# Nanobody design against a MarR family regulator

The target was a MarR family transcriptional regulator from Bacillota.

Target sequence: MGDDSAKLVIALSRSYNVLFTLIEKNVRNYGLTVSEFGVLEALLHKGELPVQKLCEKVLVTSGSMTYIVNKLEEKGYVKRYKCEKDARIWLVRLTGPGHEFISKIYPQHEDFLRTILSEIDAAEKADLIESLFRMKDILERKP

Starting nanobody, numbered sequentially along the chain: QVQLQESGGGLVQPGGSLRLSCAASGTGFFSDVVGWYRQAPGKERELVASILLSGSGDYAESVEGRFTISRDNVKNTLYLQMNSLKPEDTAMYYCRDLETRSWGQGTQVTVSS

Modelled complex:
Amino acid sequence: MGDDSAKLVIALSRSYNVLFTLIEKNVRNYGLTVSEFGVLEALLHKGELPVQKLCEKVLVTSGSMTYIVNKLEEKGYVKRYKCEKDARIWLVRLTGPGHEFISKIYPQHEDFLRTILSEIDAAEKADLIESLFRMKDILERKP
Amino acid sequence: QVQLQESGGGLVQPGGSLRLSCAASGTGFFSDVVGWYRQAPGKERELVASILLSGSGDYAESVEGRFTISRDNVKNTLYLQMNSLKPEDTAMYYCRDLETRSWGQGTQVTVSS
Repeated sequence: MGDDSAKLVIALSRSYNVLFTLIEKNVRNYGLTVSEFGVLEALLHKGELPVQKLCEKVLVTSGSMTYIVNKLEEKGYVKRYKCEKDARIWLVRLTGPGHEFISKIYPQHEDFLRTILSEIDAAEKADLIESLFRMKDILERKP
Repeated sequence: QVQLQESGGGLVQPGGSLRLSCAASGTGFFSDVVGWYRQAPGKERELVASILLSGSGDYAESVEGRFTISRDNVKNTLYLQMNSLKPEDTAMYYCRDLETRSWGQGTQVTVSS
């Protein structure tokens, strides 16, 4: 029985790399790294978040998140502070300028994604989405 | 695991409106990607509309302009506003969390004169 597992890994990794190279070029036009954009996006849609939750959403370590948040604070887009109920928890929120900034560029980012993926029709996108979420679910069950 | 319960279906005349709701319960919240599917008698289940956590929605061509998907992330509820209903919209409507791949049990929508 043939096993296409290696081909699957190649297809996924190569597709991911090309896609995120394009995304990186696009977000760089706004003066951001992909990780910085991810933090702003998460805060826009979910409101203020603990640093740990941001790490989970953006898929980076806590050390890397500290650097990212420092950069965004220098830009005036976020603030961090200690949780009133537990001072060991750091919270991050958008500033007024940060909220205004990400609110303006996020729709442009959605349009960019729509454009670069427009040649993949709706049915094929639906199939890909289903397959990728199934794969994620299967892999999350592994020890 | 999230459990999904649809409501709001019923019998309506052509040109009428219905609003479907889907409540997520149990130990989880709706994921970032959620949607509505439908299955008419003798047909395969098809995607009707989907919505991202951001509120960005996408629609099947057959319902665009007539249906509106929305979500309330605080109440953990998904909605489908169905206007200008046609007999062709008759189907069992299902709520789905696309990331967890969970389905609801369905709510029947029947459009007939």

All structures and outcomes here were computed, so they are plausible predictions that no experiment has checked.

1. The first candidate swapped binder leucine 52 to tyrosine and glycine 55 to serine in CDR2, and leucine 98 to phenylalanine in CDR3. Leu52 had grazed target Glu110, Gly55 had no stable partner, and Leu98 had rested on target Phe133. The result was a large predicted gain and became the current lead. In a shifted pose, Tyr52 and Ser55 hydrogen-bonded to target Glu41 and Glu110 respectively, while Phe98 covered target Ile129, Glu130 and Phe133. Added hydrogen bonds and broader packing probably helped, though no swap was isolated.

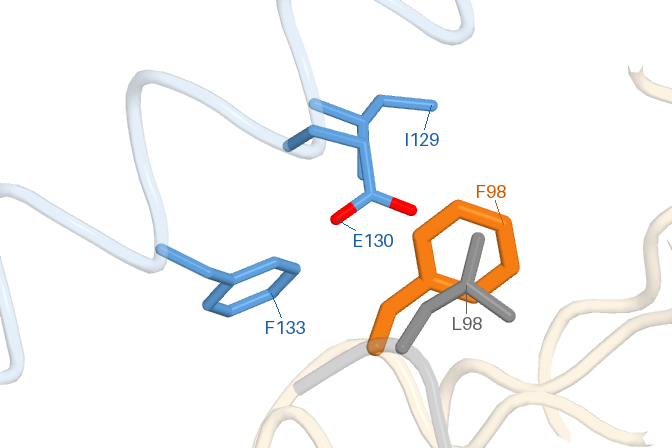
Leucine 98 to phenylalanine beside target Ile129, Glu130 and Phe133, with the old side chain gray, the new orange and the target blue. Dashes in these pictures mark polar contacts in a single prediction; only those that persist from model to model count as bonds in the text.

2. Serine 54 went to aspartate, serine 55 to arginine and CDR3 glutamate 99 to leucine. The originals had, respectively, brushed target His45, bonded to target Glu110 and leaned on target Phe133. This candidate scored far below the current lead. It could not be docked reliably, leaving no contacts to explain the loss.

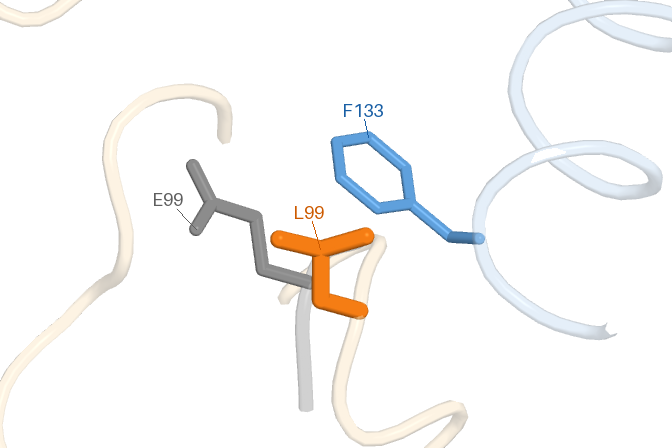
Glutamate 99 to leucine, overlaid on the earlier pose beside target Phe133.

3. CDR2 aspartate 58, salt-bridged to target Arg114, changed to glutamate, and phenylalanine 98, lying across target Ile129, Glu130 and Phe133, to leucine. The calculation disfavored the pair. Glu58 paired with target Lys125, while Leu98 reached target Ala126 but missed Phe133. Losing that aromatic contact may have been the cost.

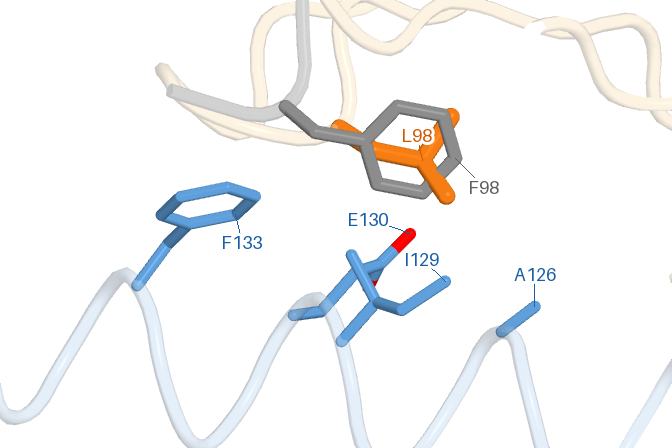
Phenylalanine 98 to leucine, with target Ala126, Ile129, Glu130 and Phe133.

4. In CDR1, phenylalanine 29 was swapped to serine and phenylalanine 30 to leucine; neither had touched the target consistently. The candidate scored above the current lead and replaced it. The new residues also lacked stable partners, although binder Asp58 gained a salt bridge to target Lys125. Direct contacts did not explain the gain, which perhaps reflected loop shape.

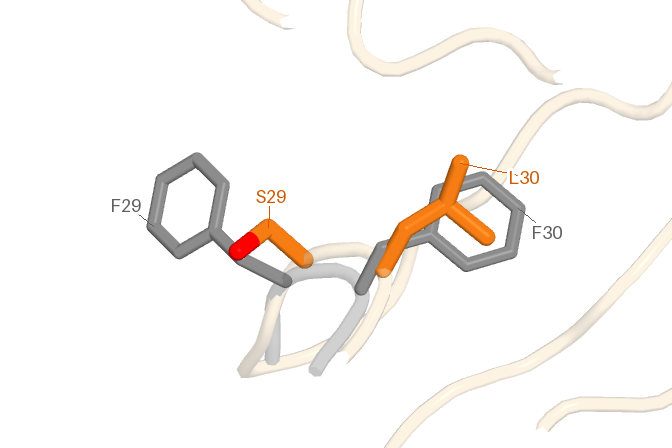
Phenylalanine 29 to serine and phenylalanine 30 to leucine, with no target residue near enough to draw.

5. Tyrosine 52 changed to asparagine, and serines 55 and 56 to lysine. Tyr52 had hydrogen-bonded to target Glu41, and both serines had contacted target Glu110. A large predicted loss followed. Asn52 missed target Glu41 and Lys55 found no partner, although Lys56 bridged to target Asp111. Asparagine was probably too short, and the long lysines may have fitted poorly.

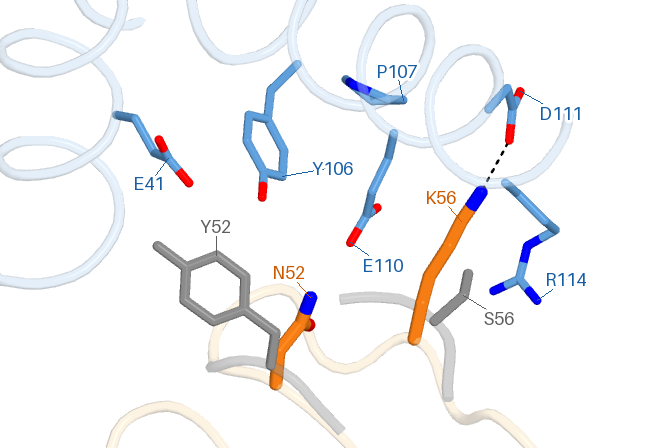
Serine 56 to lysine and tyrosine 52 to asparagine, near target Glu41, Glu110 and Asp111.

6. Tyrosine 52 and serine 55, the partners of target Glu41 and Glu110, both went to arginine. These swaps were expected to reduce affinity sharply. Each arginine salt-bridged its glutamate, but Arg55 approached target Arg114 and binder Ser56 lost its backbone bond to target Glu110. Charge repulsion and extra bulk plausibly outweighed the new bridges.

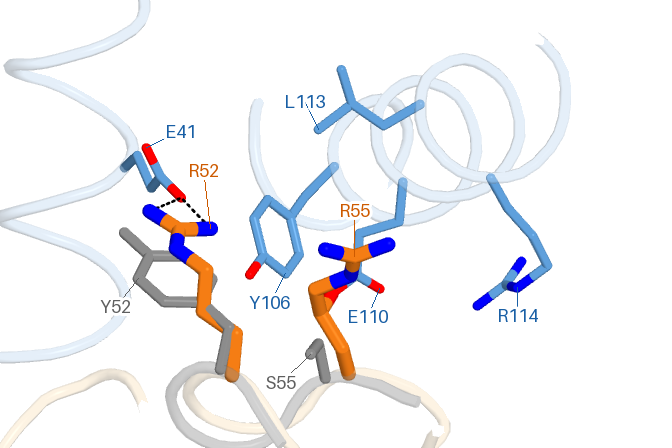
Tyrosine 52 and serine 55 to arginine, near target Glu41, Glu110 and Arg114.

7. In CDR3, arginine 96 was swapped to phenylalanine and arginine 101 to tyrosine. They had formed salt bridges with target Glu130 and Asp137, respectively. The calculation strongly disfavored this candidate. Phe96 made no lasting contact, while Tyr101 lay against target Arg134 and Asp137. Neutral rings apparently could not replace positive charges facing these acids.

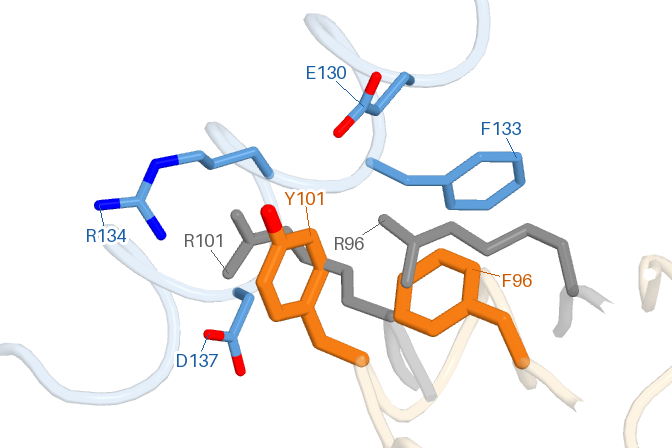
Arginine 96 to phenylalanine and arginine 101 to tyrosine, with target Glu130, Phe133, Arg134 and Asp137.

8. Aspartate 58, now paired with target Lys125, went to threonine, and phenylalanine 98, on target Ile129, Glu130 and Phe133, to isoleucine. The candidate scored below the current lead. Thr58 lost the bridge, Ile98 retained only target Phe133, and binder framework residues Tyr37 and Leu47 lost contacts. A looser hold on this helix was the likely cause.

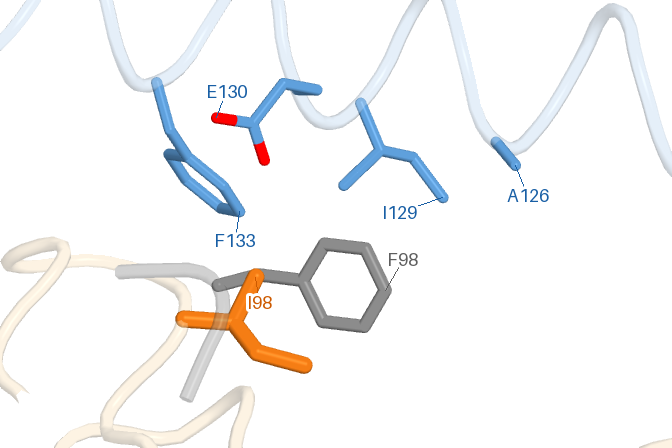
Phenylalanine 98 to isoleucine, with target Ala126, Ile129, Glu130 and Phe133.

9. In CDR2, leucine 53 changed to isoleucine and serine 55 to asparagine. They had rested against target His45 and Glu110, respectively. The calculation favored this candidate, which became the current lead. Ile53 touched both target His45 and Lys46. Asn55 had no stable partner, but neighboring Ser54 now met target His45 and Tyr106 and hydrogen-bonded to target Glu110. Together the swaps may have seated the loop better.

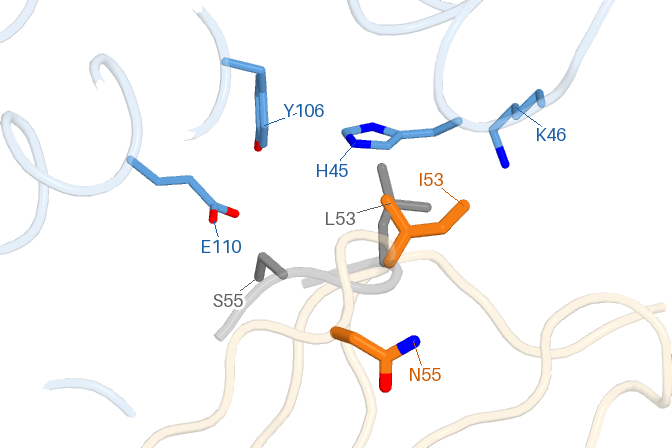
Leucine 53 to isoleucine and serine 55 to asparagine, with target His45, Lys46, Tyr106 and Glu110.

10. CDR2 glycine 57 went to isoleucine, glutamate 99 to aspartate and arginine 101 to leucine. Gly57 had lacked a partner, Glu99 had touched target Phe133, and Arg101 had contacted target Arg134 and Asp137. The predicted loss was large. No dependable pose emerged, so blaming the removal of Arg101's salt bridge remained conjecture.

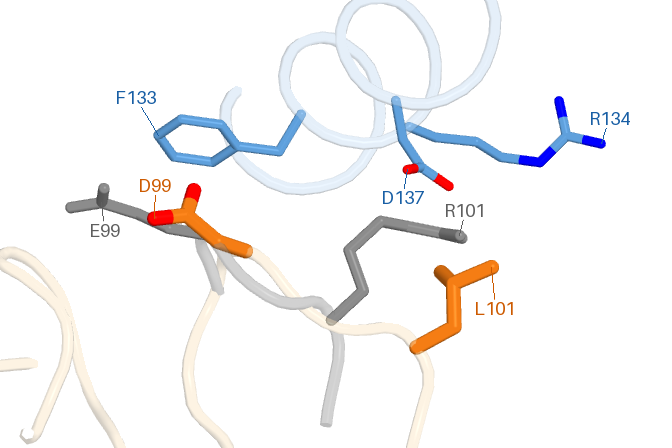
Arginine 101 to leucine and glutamate 99 to aspartate, overlaid on the earlier pose beside target Phe133, Arg134 and Asp137.

11. Serine 56, which skimmed target Glu110, was swapped to phenylalanine, and phenylalanine 98, now spanning target Ala126, Ile129, Glu130 and Phe133, to leucine. The pair was expected to reduce affinity. Phe56 lay against target Glu110 and Arg114, while Leu98 again missed target Phe133. A ring against charged residues probably offered little compensation.

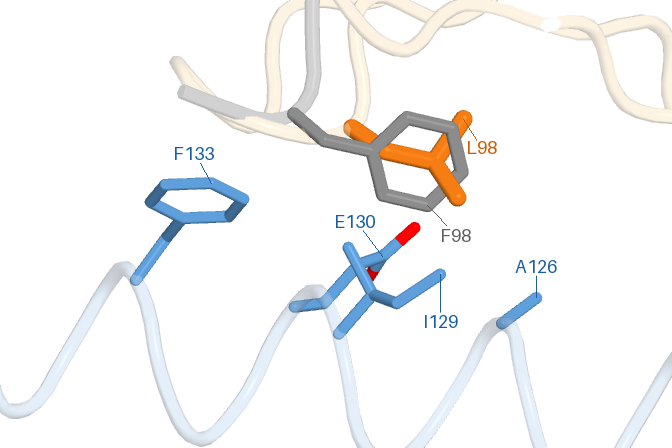
Phenylalanine 98 to leucine, beside target Ala126, Ile129, Glu130 and Phe133.

12. Within CDR2, tyrosine 52 changed to leucine, serine 54 to threonine and tyrosine 59 to tryptophan. Tyr52 had bonded to target Glu41, Ser54 had met target His45, Tyr106 and Glu110, and Tyr59 had grazed target Ala122. The candidate scored far below the current lead. Thr54 and Trp59 preserved those contacts but Leu52 made none, suggesting that the missing tyrosine mattered most.

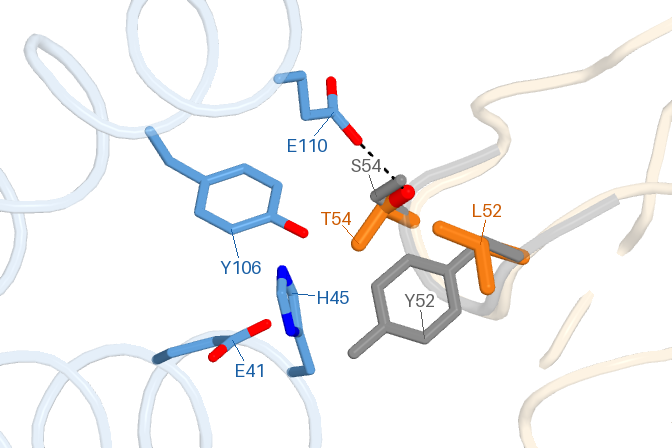
Serine 54 to threonine and tyrosine 52 to leucine, with target Glu41, His45, Tyr106 and Glu110.

13. Isoleucine 53, against target His45 and Lys46, and phenylalanine 98, stretching from target Ala126 to Phe133, both went to leucine. The outcome was a predicted loss. Leu53 released target Lys46, Leu98 released target Phe133, and binder Ser54 lost its contacts. Poorer packing in either loop could have been responsible.

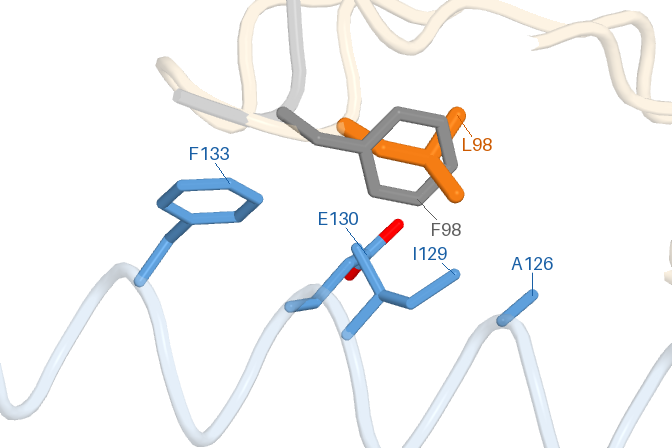
Phenylalanine 98 to leucine, near target Ala126, Ile129, Glu130 and Phe133.

14. CDR1 aspartate 32 was swapped to asparagine, tyrosine 52 to phenylalanine and serine 56 to glutamate. Their target partners had been Lys46, Glu41 and, faintly, Glu110. This combination was heavily disfavored by the calculation. Asn32 traded a salt bridge for a hydrogen bond, and Phe52, lacking a hydroxyl, met target His45 instead of Glu41. Glu56 bridged to target Arg114 but crowded the like-charged target Glu110. Weaker polar pairing and repulsion may both have contributed.

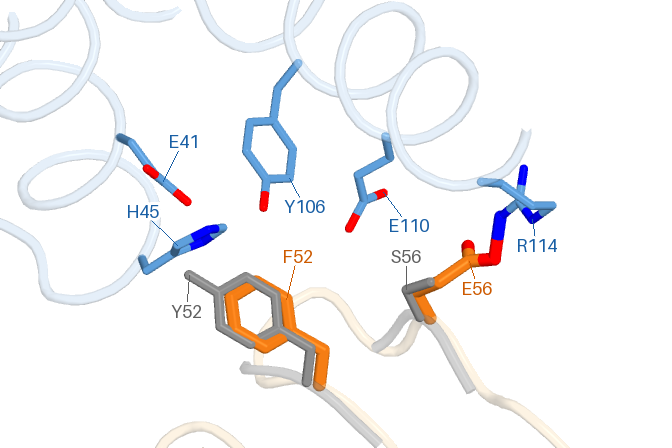
Tyrosine 52 to phenylalanine and serine 56 to glutamate, near target Glu41, His45, Glu110 and Arg114.

15. Serine 54 changed to methionine, arginine 96 to histidine and phenylalanine 98 to tryptophan. Ser54 had nestled among target His45, Tyr106 and Glu110, Arg96 had bridged to target Glu130, and Phe98 had covered the adjoining patch. A steep drop in affinity was predicted. Trp98 kept the same partners, but Met54 lost its contacts and His96 offered only a hydrogen bond. Excess bulk at 54 and lost charge at 96 were plausible causes.

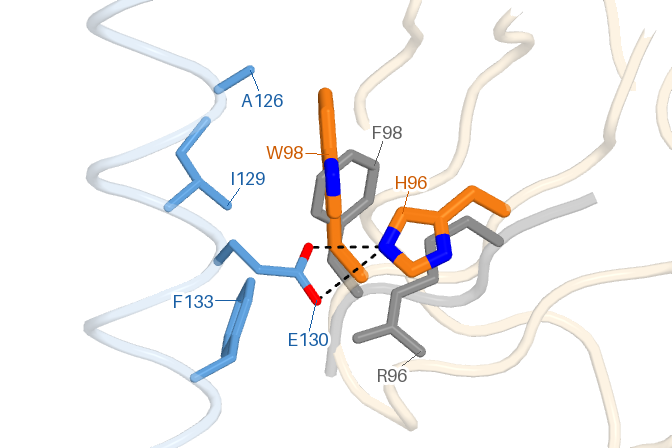
Phenylalanine 98 to tryptophan and arginine 96 to histidine, with target Ala126, Ile129, Glu130 and Phe133.

16. Aspartate 32 went to tryptophan, glycine 57 to isoleucine and arginine 101 to tyrosine. Asp32 and Arg101 had paired with target Lys46 and Asp137, while Gly57 had no regular contact. The candidate scored far below the current lead. Its placement was too uncertain to interpret, though removing two salt bridges may have hurt.

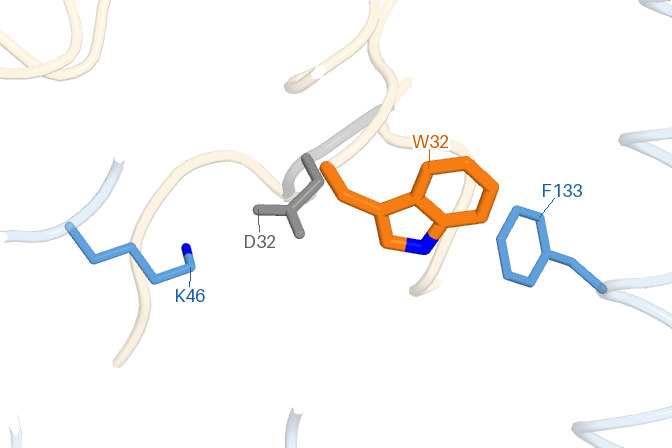
Aspartate 32 to tryptophan, overlaid on the earlier pose with target Lys46 and Phe133.

17. Aspartate 58, against target Ala122 and Lys125, was swapped to arginine, and phenylalanine 98, on the target's Ala126 to Phe133 patch, to glutamine. This brought a large predicted loss. The pose moved, leaving Arg58 unpartnered and Gln98 just brushing target Phe133. Positive charge near a lysine and a polar group on a largely nonpolar patch were probably both mismatches.

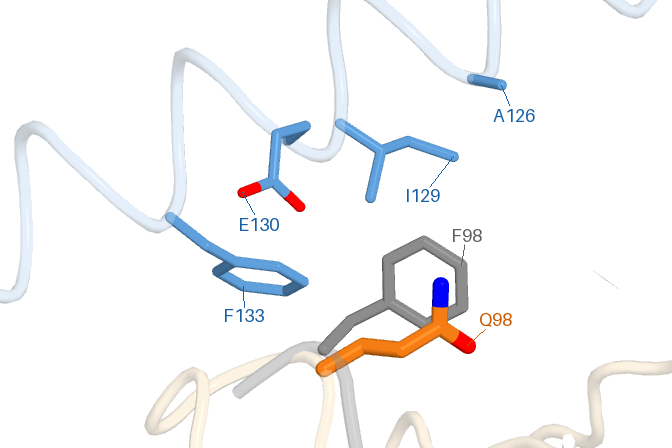
Phenylalanine 98 to glutamine, with target Ala126, Ile129, Glu130 and Phe133.

Candidate 9 was the best overall, scoring far above the start with a confidently modelled interface. It carried Ser29, Leu30, Tyr52, Ile53, Asn55 and Phe98, accumulated through candidates 1, 4 and 9.

Final sequence: QVQLQESGGGLVQPGGSLRLSCAASGTGSLSDVVGWYRQAPGKERELVASIYISNSGDYAESVEGRFTISRDNVKNTLYLQMNSLKPEDTAMYYCRDFETRSWGQGTQVTVSS

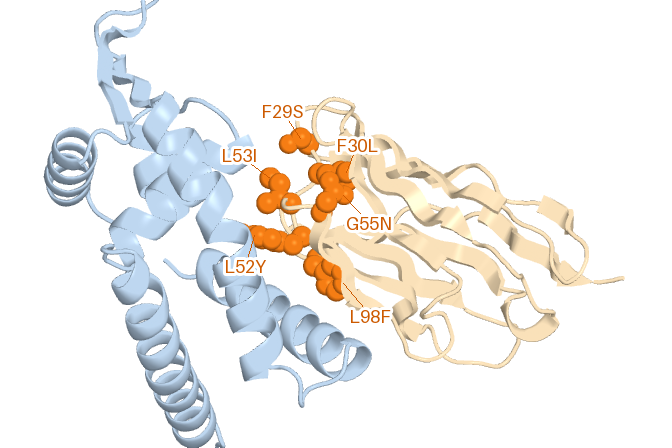
The final complex, with the target pale blue, the binder pale orange and side chains that differ from the start as orange spheres.

Because swaps always came in groups, individual preferences remained inferences. The predictions most consistently favored two binder aromatics: Tyr52, whose hydroxyl reached target Glu41, and Phe98, whose ring spanned target Ala126, Ile129, Glu130 and Phe133. They also favored isoleucine at 53 against target His45 and Lys46, and a small hydroxyl side chain at 54 for target Glu110.

Around these, the favored design matched charges: binder Asp32 and Asp58 faced target Lys46 and Lys125, and binder Arg96 and Arg101 faced target Glu130 and Asp137. Framework Tyr37 and Leu47 added support at target Glu130, Ala122 and Ala126. The predictions disfavored candidates that replaced either aromatic, removed those charges, or put long charged side chains at binder positions 55 and 56, even when new salt bridges formed.